The target is a VOC family protein from Paracoccaceae.

Target sequence: MGIGAPPAPWAMLMAEMMVTDYPVSLGFWTDVLGFAIAFERPAQRLACLVHPDGAQVMIYQRDGDWETGPMEAPFGRGMVVQVYVTDVDAVAARVVAAGLPFYVEPREKWRDWGDRMGGQREFLVQDPDGYLVMVVERIGERPLEG

Starting antibody Fv, numbered sequentially along each chain: VH: EVQLQESGPSLVKPSQTLSLTCSVTGDSNTYRASSWIRKFPGNKLEYMGYIFLFETTKYHPSLKSRISITRDTSKNQYYLQLNSVTTEDTATYYCARPNLLYWGQGTSVTVSS VL: DIVLTQSPATLSVTPGDSVSLSCRASQSVLNLLHWYQQKSHESPRLLIKYASESESGIPSRFSGSGSGTDFTLSINSVETEDFGMYFCQQLFSFPYTFGGGTKLEIK

Co-folded model of the target and the binder:
């Protein structure tokens, strides 16, 4: 039996991530990253998660389905899930409070967007199965560096 | 309630390997960094390194060639190994969880001929 | 490595005085800074976490403030049990360095 309702609107792209310990993963995405449960199917251990700043993802407990090959941690090798937030420093503090190290420590990056530089404050952290998450706050734009 | 306790030798000779054990009670969750810290004579503290998910480690750059942190989750223990010690490694060694800030009692280690 | 500079190195006071201890970081560490007390022959005791949050069981006379690069530990009305070493530690960037400490001693 499902609890809650789908987001309105649905994201047009949704990462659905297989997890090995649903309660622990749910805690990471909600308590640490700040997502809320939009709906869940508790019997299937599946949740649709929405961030107040707009991001949406789903997690589900590994059950033998959708395994595209041998599944060994870290999961999600070669992928980065980027989550844009309005206050990256608040999320970083919750990562530290949860006893988690950063995969890449908080940093400011300015990148060439063709006609100007775009600024981000960002860090990377792993979820309990090793999925790599980049948490990003956009911090403005500048003219191209000379 | 999480408790940490260090154990190991109190005296090690120069050039030998220092081996310490941290025994953890009240928490077996490996989704937390498990760390070693030491305090030198003169009250200087150094964060030595940690072990985390999938046995990944991060070590202080000055120790990287000599340090190893490992664990045995079945015993709820993690370990420090410091090779080729000198008298400069004389310190009190603590195990700790850096982001939850629980510290063990500390174990004093002297490196002396 | 992020350097944490604590000042003063030694602070001599009379019980009942109010004092401030400084920790300055060589670059921003956000609010990811802790304050510890260490008395002779004891393990470090966490006082203030994340710059300003008191740890459970810490007397209300201890408080922390600051963010970025400049941090202060304040002790209102020092008691005789407060004498000892005080350290700051940053948790922003590995290695998670400590300050050199401030010794609080009786005048």
């Amino acid at each position: 039996m499902g609890i809650g309702a789908p987001p309105a609107p649905w994201a047009m792209l949704m990462a659905e991530m297989m997890v090995t310990d649903y309660p622990v993963s749910l805690g990471f995405w909600t308590d640490v990253l700040g997502f809320a449960i939009a709906f869940e199917r508790p019997a299937q251990r599946l949740a649709c998660l929405v961030h107040p700043d707009g991001a949406q993802v789903m997690i589900y407990q590994r059950d033998g389905d959708w395994e595209t090959g041998p599944m060994e941690a870290p999961f999600g090798r070669g992928m980065v899930v980027q989550v844009y937030v309005t206050d990256v420093d608040a999320v970083a503090a919750r990562v530290v409070a949860a006893g988690l190290p950063f995969y890449v420590e908080p940093r400011e990056k300015w990148r060439d967007w063709g006609d100007r530089m775009g600024g981000q404050r960002e860090f990377l952290v792993q979820d309990p199965d090793g999925y790599l998450v980049m948490v990003v706050e956009r911090i403005g734009e500048r003219p191209l560096e000379g | 309630e999480v408790q940490l306790q260090e154990s190991g030798p109190s005296l090690v000779k120069p050039s030998q390997t220092l081996s310490l054990t941290c025994s953890v009670t009240g928490d077996s969750n490996t989704y937390r960094a498990s760390s070693w810290i030491r305090k030198f004579p003169g009250n200087k503290l150094e964060y030595m390194g940690y072990i985390f998910l999938f046995e990944t480690t991060k070590y202080h750059p000055s120790l990287k060639s000599r340090i190893s942190i490992t664990r045995d989750t079945s015993k709820n223990q993690y370990y420090l190994q410091l090779n080729s010690v000198t008298t400069e490694d004389t310190a009190t060694y603590y195990c700790a969880r850096p982001n939850l800030l629980y510290w063990g009692q500390g174990t004093s280690v002297t490196v002396s001929s | 490595d992020i350097v944490l500079t604590q000042s003063p190195a030694t602070l001599s006071v009379t019980p009942g005085d109010s004092v401030s201890l400084s920790c300055r970081a060589s670059q921003s560490v956000l609010n990811l800074l802790h304050w510890y007390q260490q008395k002779s022959h004891e393990s470090p005791r966490l006082l203030i976490k994340y710059a300003s949050e008191s740890e459970s069981g810490i007397p209300s006379r201890f408080s922390g403030s600051g963010s970025g690069t400049d941090f202060t530990l304040s002790i209102n009305s020092v008691e005789t049990e407060d004498f000892g070493m005080y350290f700051c530690q940053q948790l922003f960037s590995f290695p998670y360095t400590f300050g050199g400490g401030t010794k609080l001693e009786i005048k």

All structures and binding outcomes here are computed predictions, not measurements.

## Design 1

Problem: Does A to G at VH position 33 compromise predicted recognition of the target?

Solution: Yes, severely. VH A33 makes a backbone hydrogen bond with target G99 and rests against P101, whereas the variant has no reliable bound structure. Losing the methyl group and loosening the backbone may both matter.

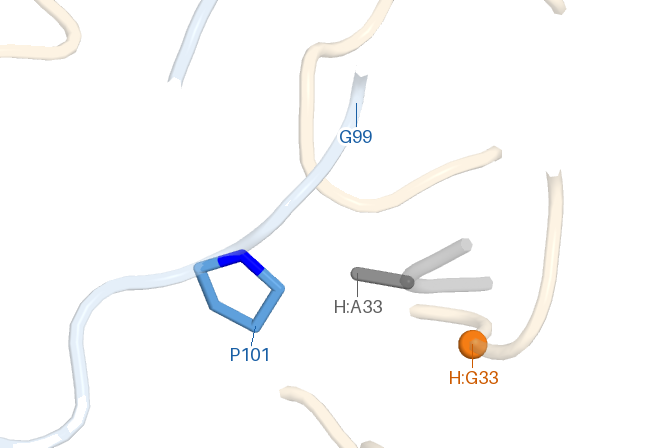
A to G at VH position 33 near target G99 and P101, with the old side chain gray, the new orange and the target blue. Here and below, any dashes link polar atoms that lie close in one sampled model; the text goes by what most predictions agree on, which may be fewer bonds.

## Design 2

Problem: With L to F at VL position 30, is predicted binding stronger or weaker?

Solution: Weaker. The ring keeps leucine's contact with target D89 and adds R121, while VL Y50 gains target A93. A large hydrophobic group may suit those two charged neighbours poorly.

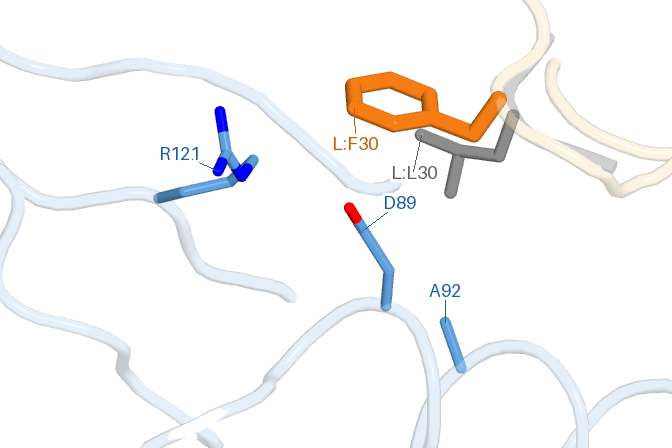
L to F at VL position 30, with target D89, A92 and R121.

## Design 3

Problem: Which way does predicted affinity move with F to L at VL position 92?

Solution: Upward, making this the current lead. Both side chains touch target P106, and VL Y50 loses target V96, so the contacts leave the gain unexplained.

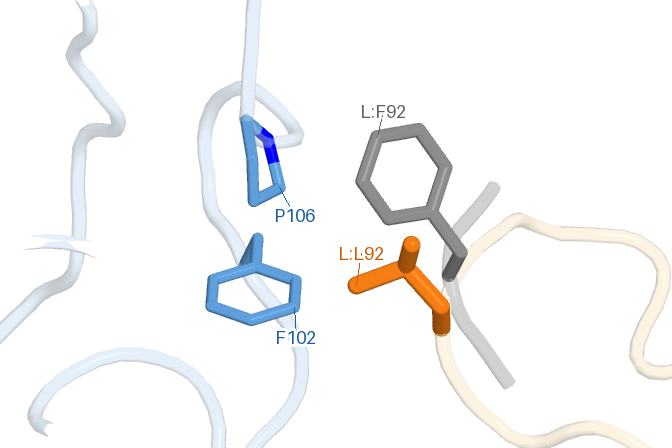
F to L at VL position 92, with target F102 and P106.

## Design 4

Problem: Do Y to F at VH position 31 and F to M at VH position 52 compromise modelled recognition?

Solution: Yes, greatly, and no dependable complex emerges. In the current lead, VH Y31 hydrogen-bonds to the target's Q126 backbone and VH F52 covers target L100 and P101. Losing either the hydroxyl at the first or the ring at the second could be responsible.

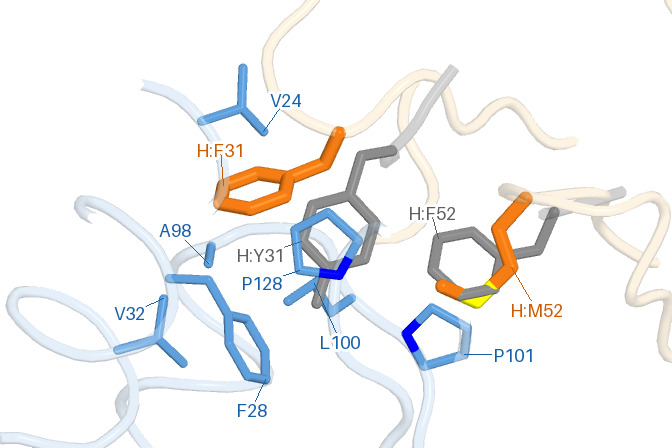
Y to F at VH position 31 and F to M at VH position 52, with target F28, L100 and P101.

## Design 5

Problem: Stronger or weaker: which describes expected binding with Y to N at VH position 50 and Y to R at VL position 50?

Solution: Much weaker. The VH tyrosine lies against target P101 and the VL tyrosine against target A97. The variant cannot be placed with confidence, perhaps because polar replacements suit these nonpolar spots badly.

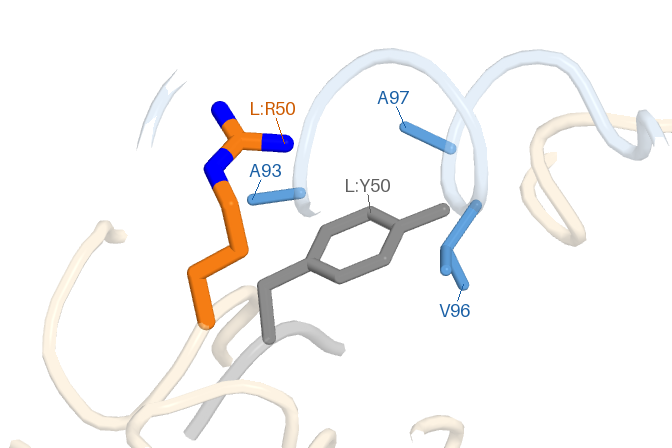
Y to R at VL position 50, with target A93, V96 and A97.

## Design 6

Problem: Where does computed affinity go with L to F at VL position 32 and L to T at VL position 91?

Solution: Sharply downward, with no trustworthy pose. Beforehand, VL L32 meets target A93 and V96, and VL L91 just grazes that valine. The ring may crowd this helix, or threonine may be too polar.

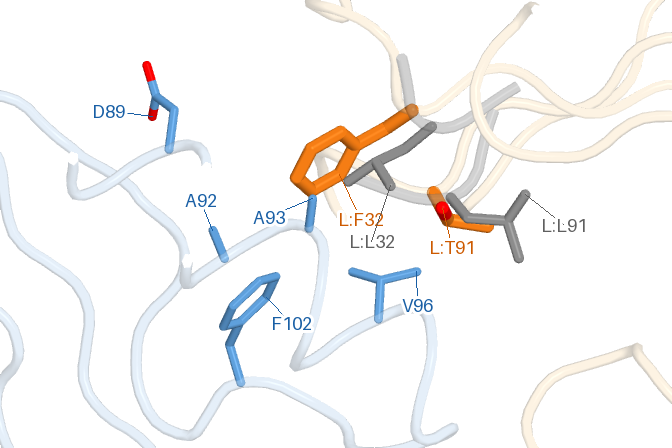
L to F at VL position 32 and L to T at VL position 91, with target A93, V96 and F102.

## Design 7

Problem: Do Y to Q at VH position 31 and Y to L at VL position 50 compromise predicted recognition?

Solution: No, it improves, and this becomes the current lead. VH Q31 keeps only target V24 and P128 from tyrosine's broad footprint. VL L50 trades target A97 for A93 and V96. A better fit on that helix may outweigh the loss, though neither substitution is tested alone.

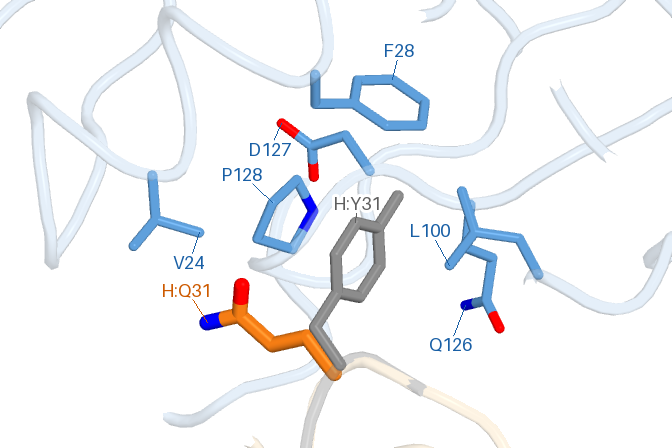
Y to Q at VH position 31, with target V24, Q126 and P128.

## Design 8

Problem: Pick the word for modelled binding with L to I at VL position 91: stronger or weaker?

Solution: Weaker, by a wide margin. Both isomers touch target V96, so the contacts offer no explanation. Branching closer to the backbone may fit less comfortably.

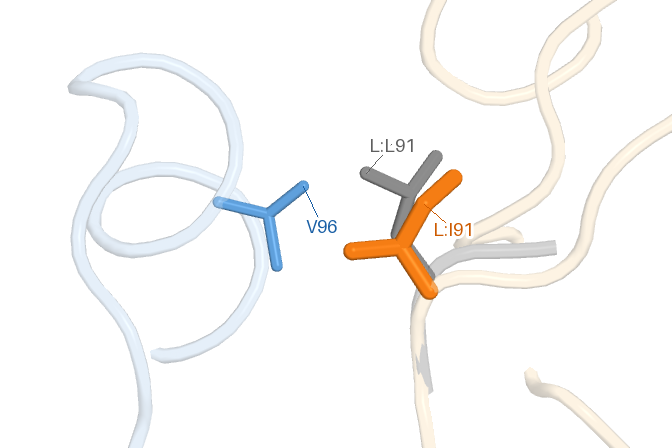
L to I at VL position 91, with target V96.

## Design 9

Problem: Which way does expected affinity move with Q to M at VH position 31 and Y to W at VH position 50?

Solution: It stays about level, and the current lead stands. Methionine gives up target V24 but adds F28, L100 and D127. Tryptophan keeps target P101, which VH A33 now touches too. The extra contacts bring no clear net benefit.

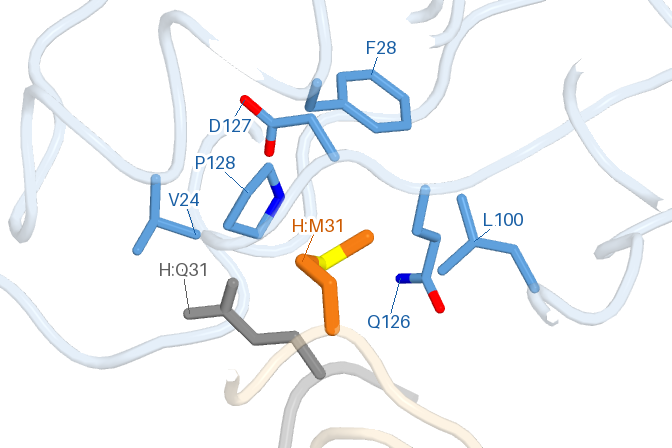
Q to M at VH position 31, with target F28, L100 and P128.

## Design 10

Problem: Does Y to K at VH position 50 compromise computed recognition?

Solution: Yes, badly. Tyrosine sits against target P101, while lysine yields no convincing complex. Since tryptophan is tolerated in design 9 and the asparagine variant fares poorly, this proline probably favors an aromatic partner.

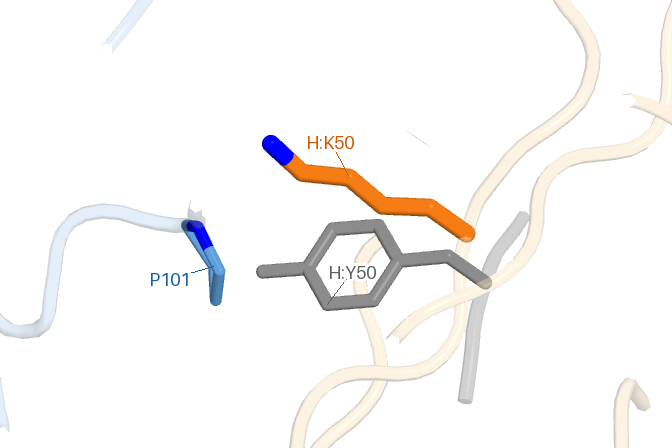
Y to K at VH position 50, with target P101.

## Design 11

Problem: With F to L at VH position 54 and L to R at VL position 30, is predicted binding stronger or weaker?

Solution: Far weaker. VH L54 holds target A73 and P74 but loses D129 and G130. VL R30 forms a salt bridge with target D89 yet approaches the positive R121. Lost packing, repulsion or both could be the cause.

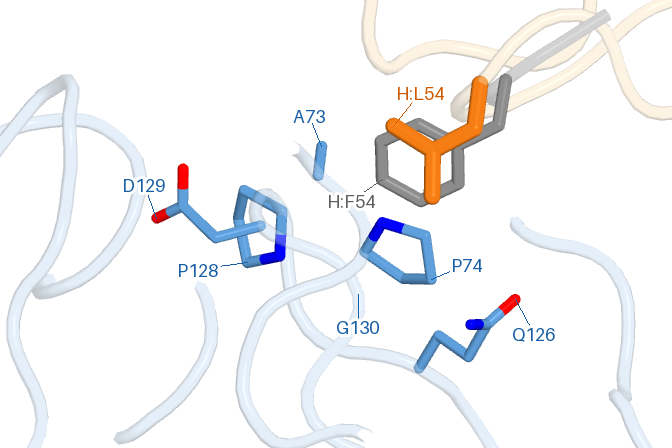
F to L at VH position 54, with target A73, P74, D129 and G130.

## Design 12

Problem: Where does modelled affinity go with F to L at VH position 52 and L to M at VL position 32?

Solution: Steeply downward. VH L52 exchanges target L100 for Y103, and VL M32 exchanges target F102 for A92. Despite gains elsewhere, VH Q31 loses its contacts and VL S93 its hydrogen bond to target E105, suggesting a shifted interface.

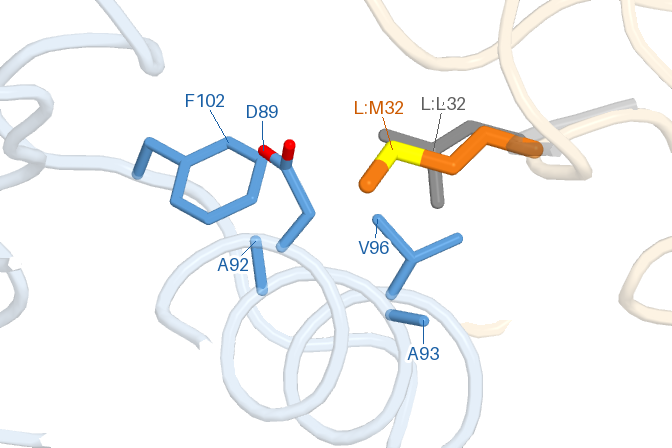
L to M at VL position 32, with target A92, V96 and F102.

## Design 13

Problem: Do Q to Y at VH position 31 and S to R at VL position 93 compromise expected recognition?

Solution: No, it improves, and both enter the current lead. The restored tyrosine regains target F28, L100, Q126 and D127, including the backbone hydrogen bond. Where serine hydrogen-bonds to target E105, arginine forms a salt bridge and also bonds to the P106 backbone. Either substitution, or both, may contribute.

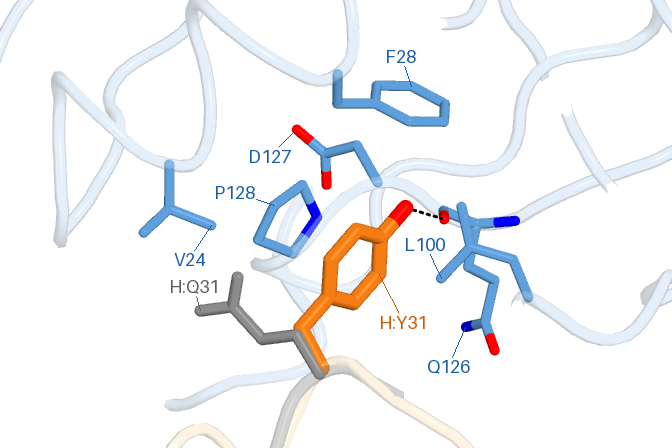
Q to Y at VH position 31, with target F28, L100 and Q126.

## Design 14

Problem: Stronger or weaker: which describes computed binding with F to N at VH position 54 and L to Y at VL position 50?

Solution: Much weaker, with the binder's placement uncertain. The substitutions remove the ring spanning target A73, P74, D129 and G130, and the leucine on target A93 and V96. Their effects cannot be separated.

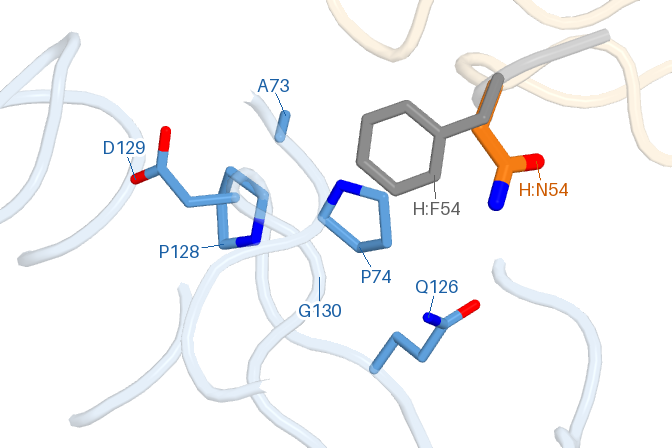
F to N at VH position 54, laid onto the earlier pose, with target P74, D129 and G130.

## Design 15

Problem: Which way does predicted affinity move with L to Y at VL position 92?

Solution: Essentially nowhere, so leucine stays. Both residues lean on target P106, and tyrosine finds no additional partner.

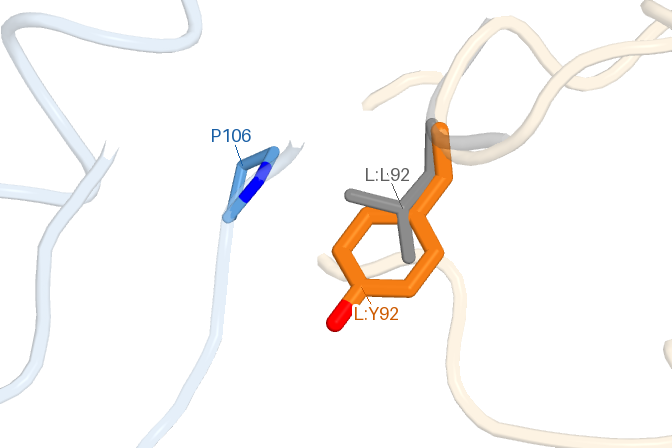
L to Y at VL position 92, with target P106.

## Design 16

Problem: Do F to H at VH position 52 and F to A at VL position 94 compromise modelled recognition?

Solution: Yes, heavily. Histidine retains target L100 and P101 and adds a hydrogen bond to the G99 backbone. However, VL A94 loses the backbone bond to target E105, and VH Y31 loses target Q126 and D127. The phenylalanines may help position their neighbours.

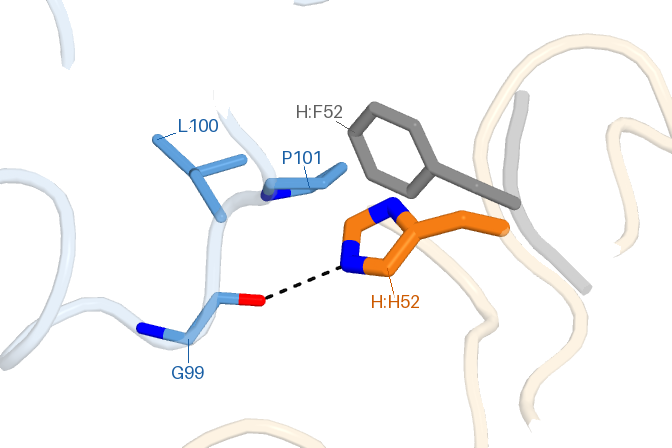
F to H at VH position 52, with target G99, L100 and P101.

## Design 17

Problem: With F to I at VH position 52 and F to D at VH position 54, is expected binding stronger or weaker?

Solution: Far weaker. Isoleucine swaps target L100 for Y103, and aspartate keeps only target P74, possibly repelled by D129. VH L53 takes up some vacated contacts, but VH Y31 and R32 lose their hydrogen bonds to the target backbone.

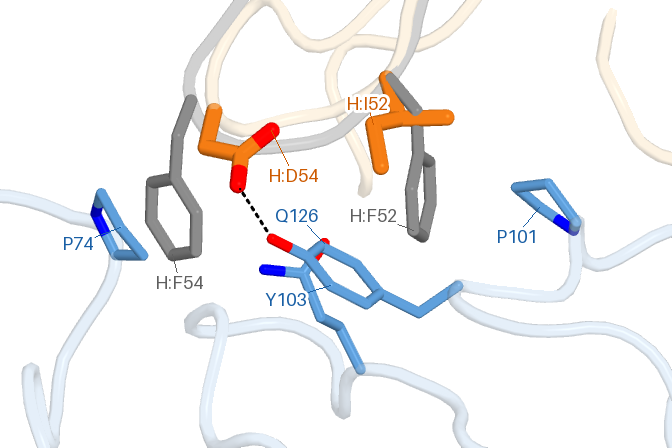
F to I at VH position 52 and F to D at VH position 54, with the old binder laid onto the new pose near target P74, P101 and Y103.

## What the predictions favor

Design 13 is best overall, with far better predicted binding than the start. It carries Y to L at position 50, F to L at position 92 and S to R at position 93, all in VL.

Final sequence: VH: EVQLQESGPSLVKPSQTLSLTCSVTGDSNTYRASSWIRKFPGNKLEYMGYIFLFETTKYHPSLKSRISITRDTSKNQYYLQLNSVTTEDTATYYCARPNLLYWGQGTSVTVSS VL: DIVLTQSPATLSVTPGDSVSLSCRASQSVLNLLHWYQQKSHESPRLLIKLASESESGIPSRFSGSGSGTDFTLSINSVETEDFGMYFCQQLLRFPYTFGGGTKLEIK

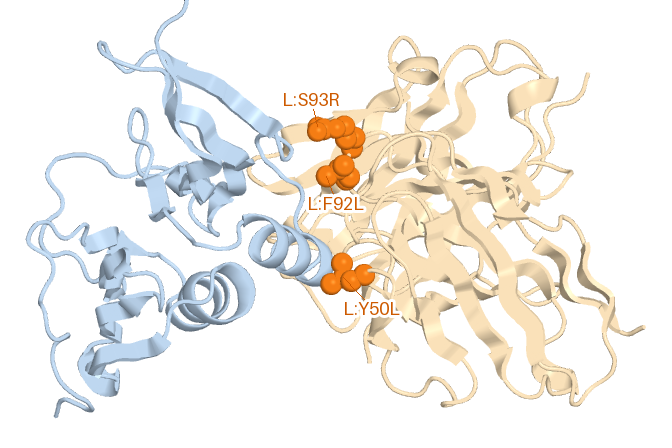
The final complex, with the target pale blue, the binder pale orange and side chains differing from the start as orange spheres.

In VH, the predictions favor aromatic side chains: Y50 and F52 around target P101, and F54 across target P74 and D129. VH Y31 combines broad packing with a hydrogen bond, although that position accepts other residues in combination. VH position 33 favors alanine over glycine.

In VL, they favor leucines at positions 32, 50 and 91 against the target helix bearing V96. VL position 92 accepts leucine or tyrosine beside target P106, while VL R93 and the VL F94 backbone join VH K58 in engaging target E105.

The predictions argue against lysine at VH position 50, isoleucine at VL position 91 and phenylalanine at VL position 30. Replacing VH F52 or F54 also looks costly, although that evidence comes entirely from paired substitutions.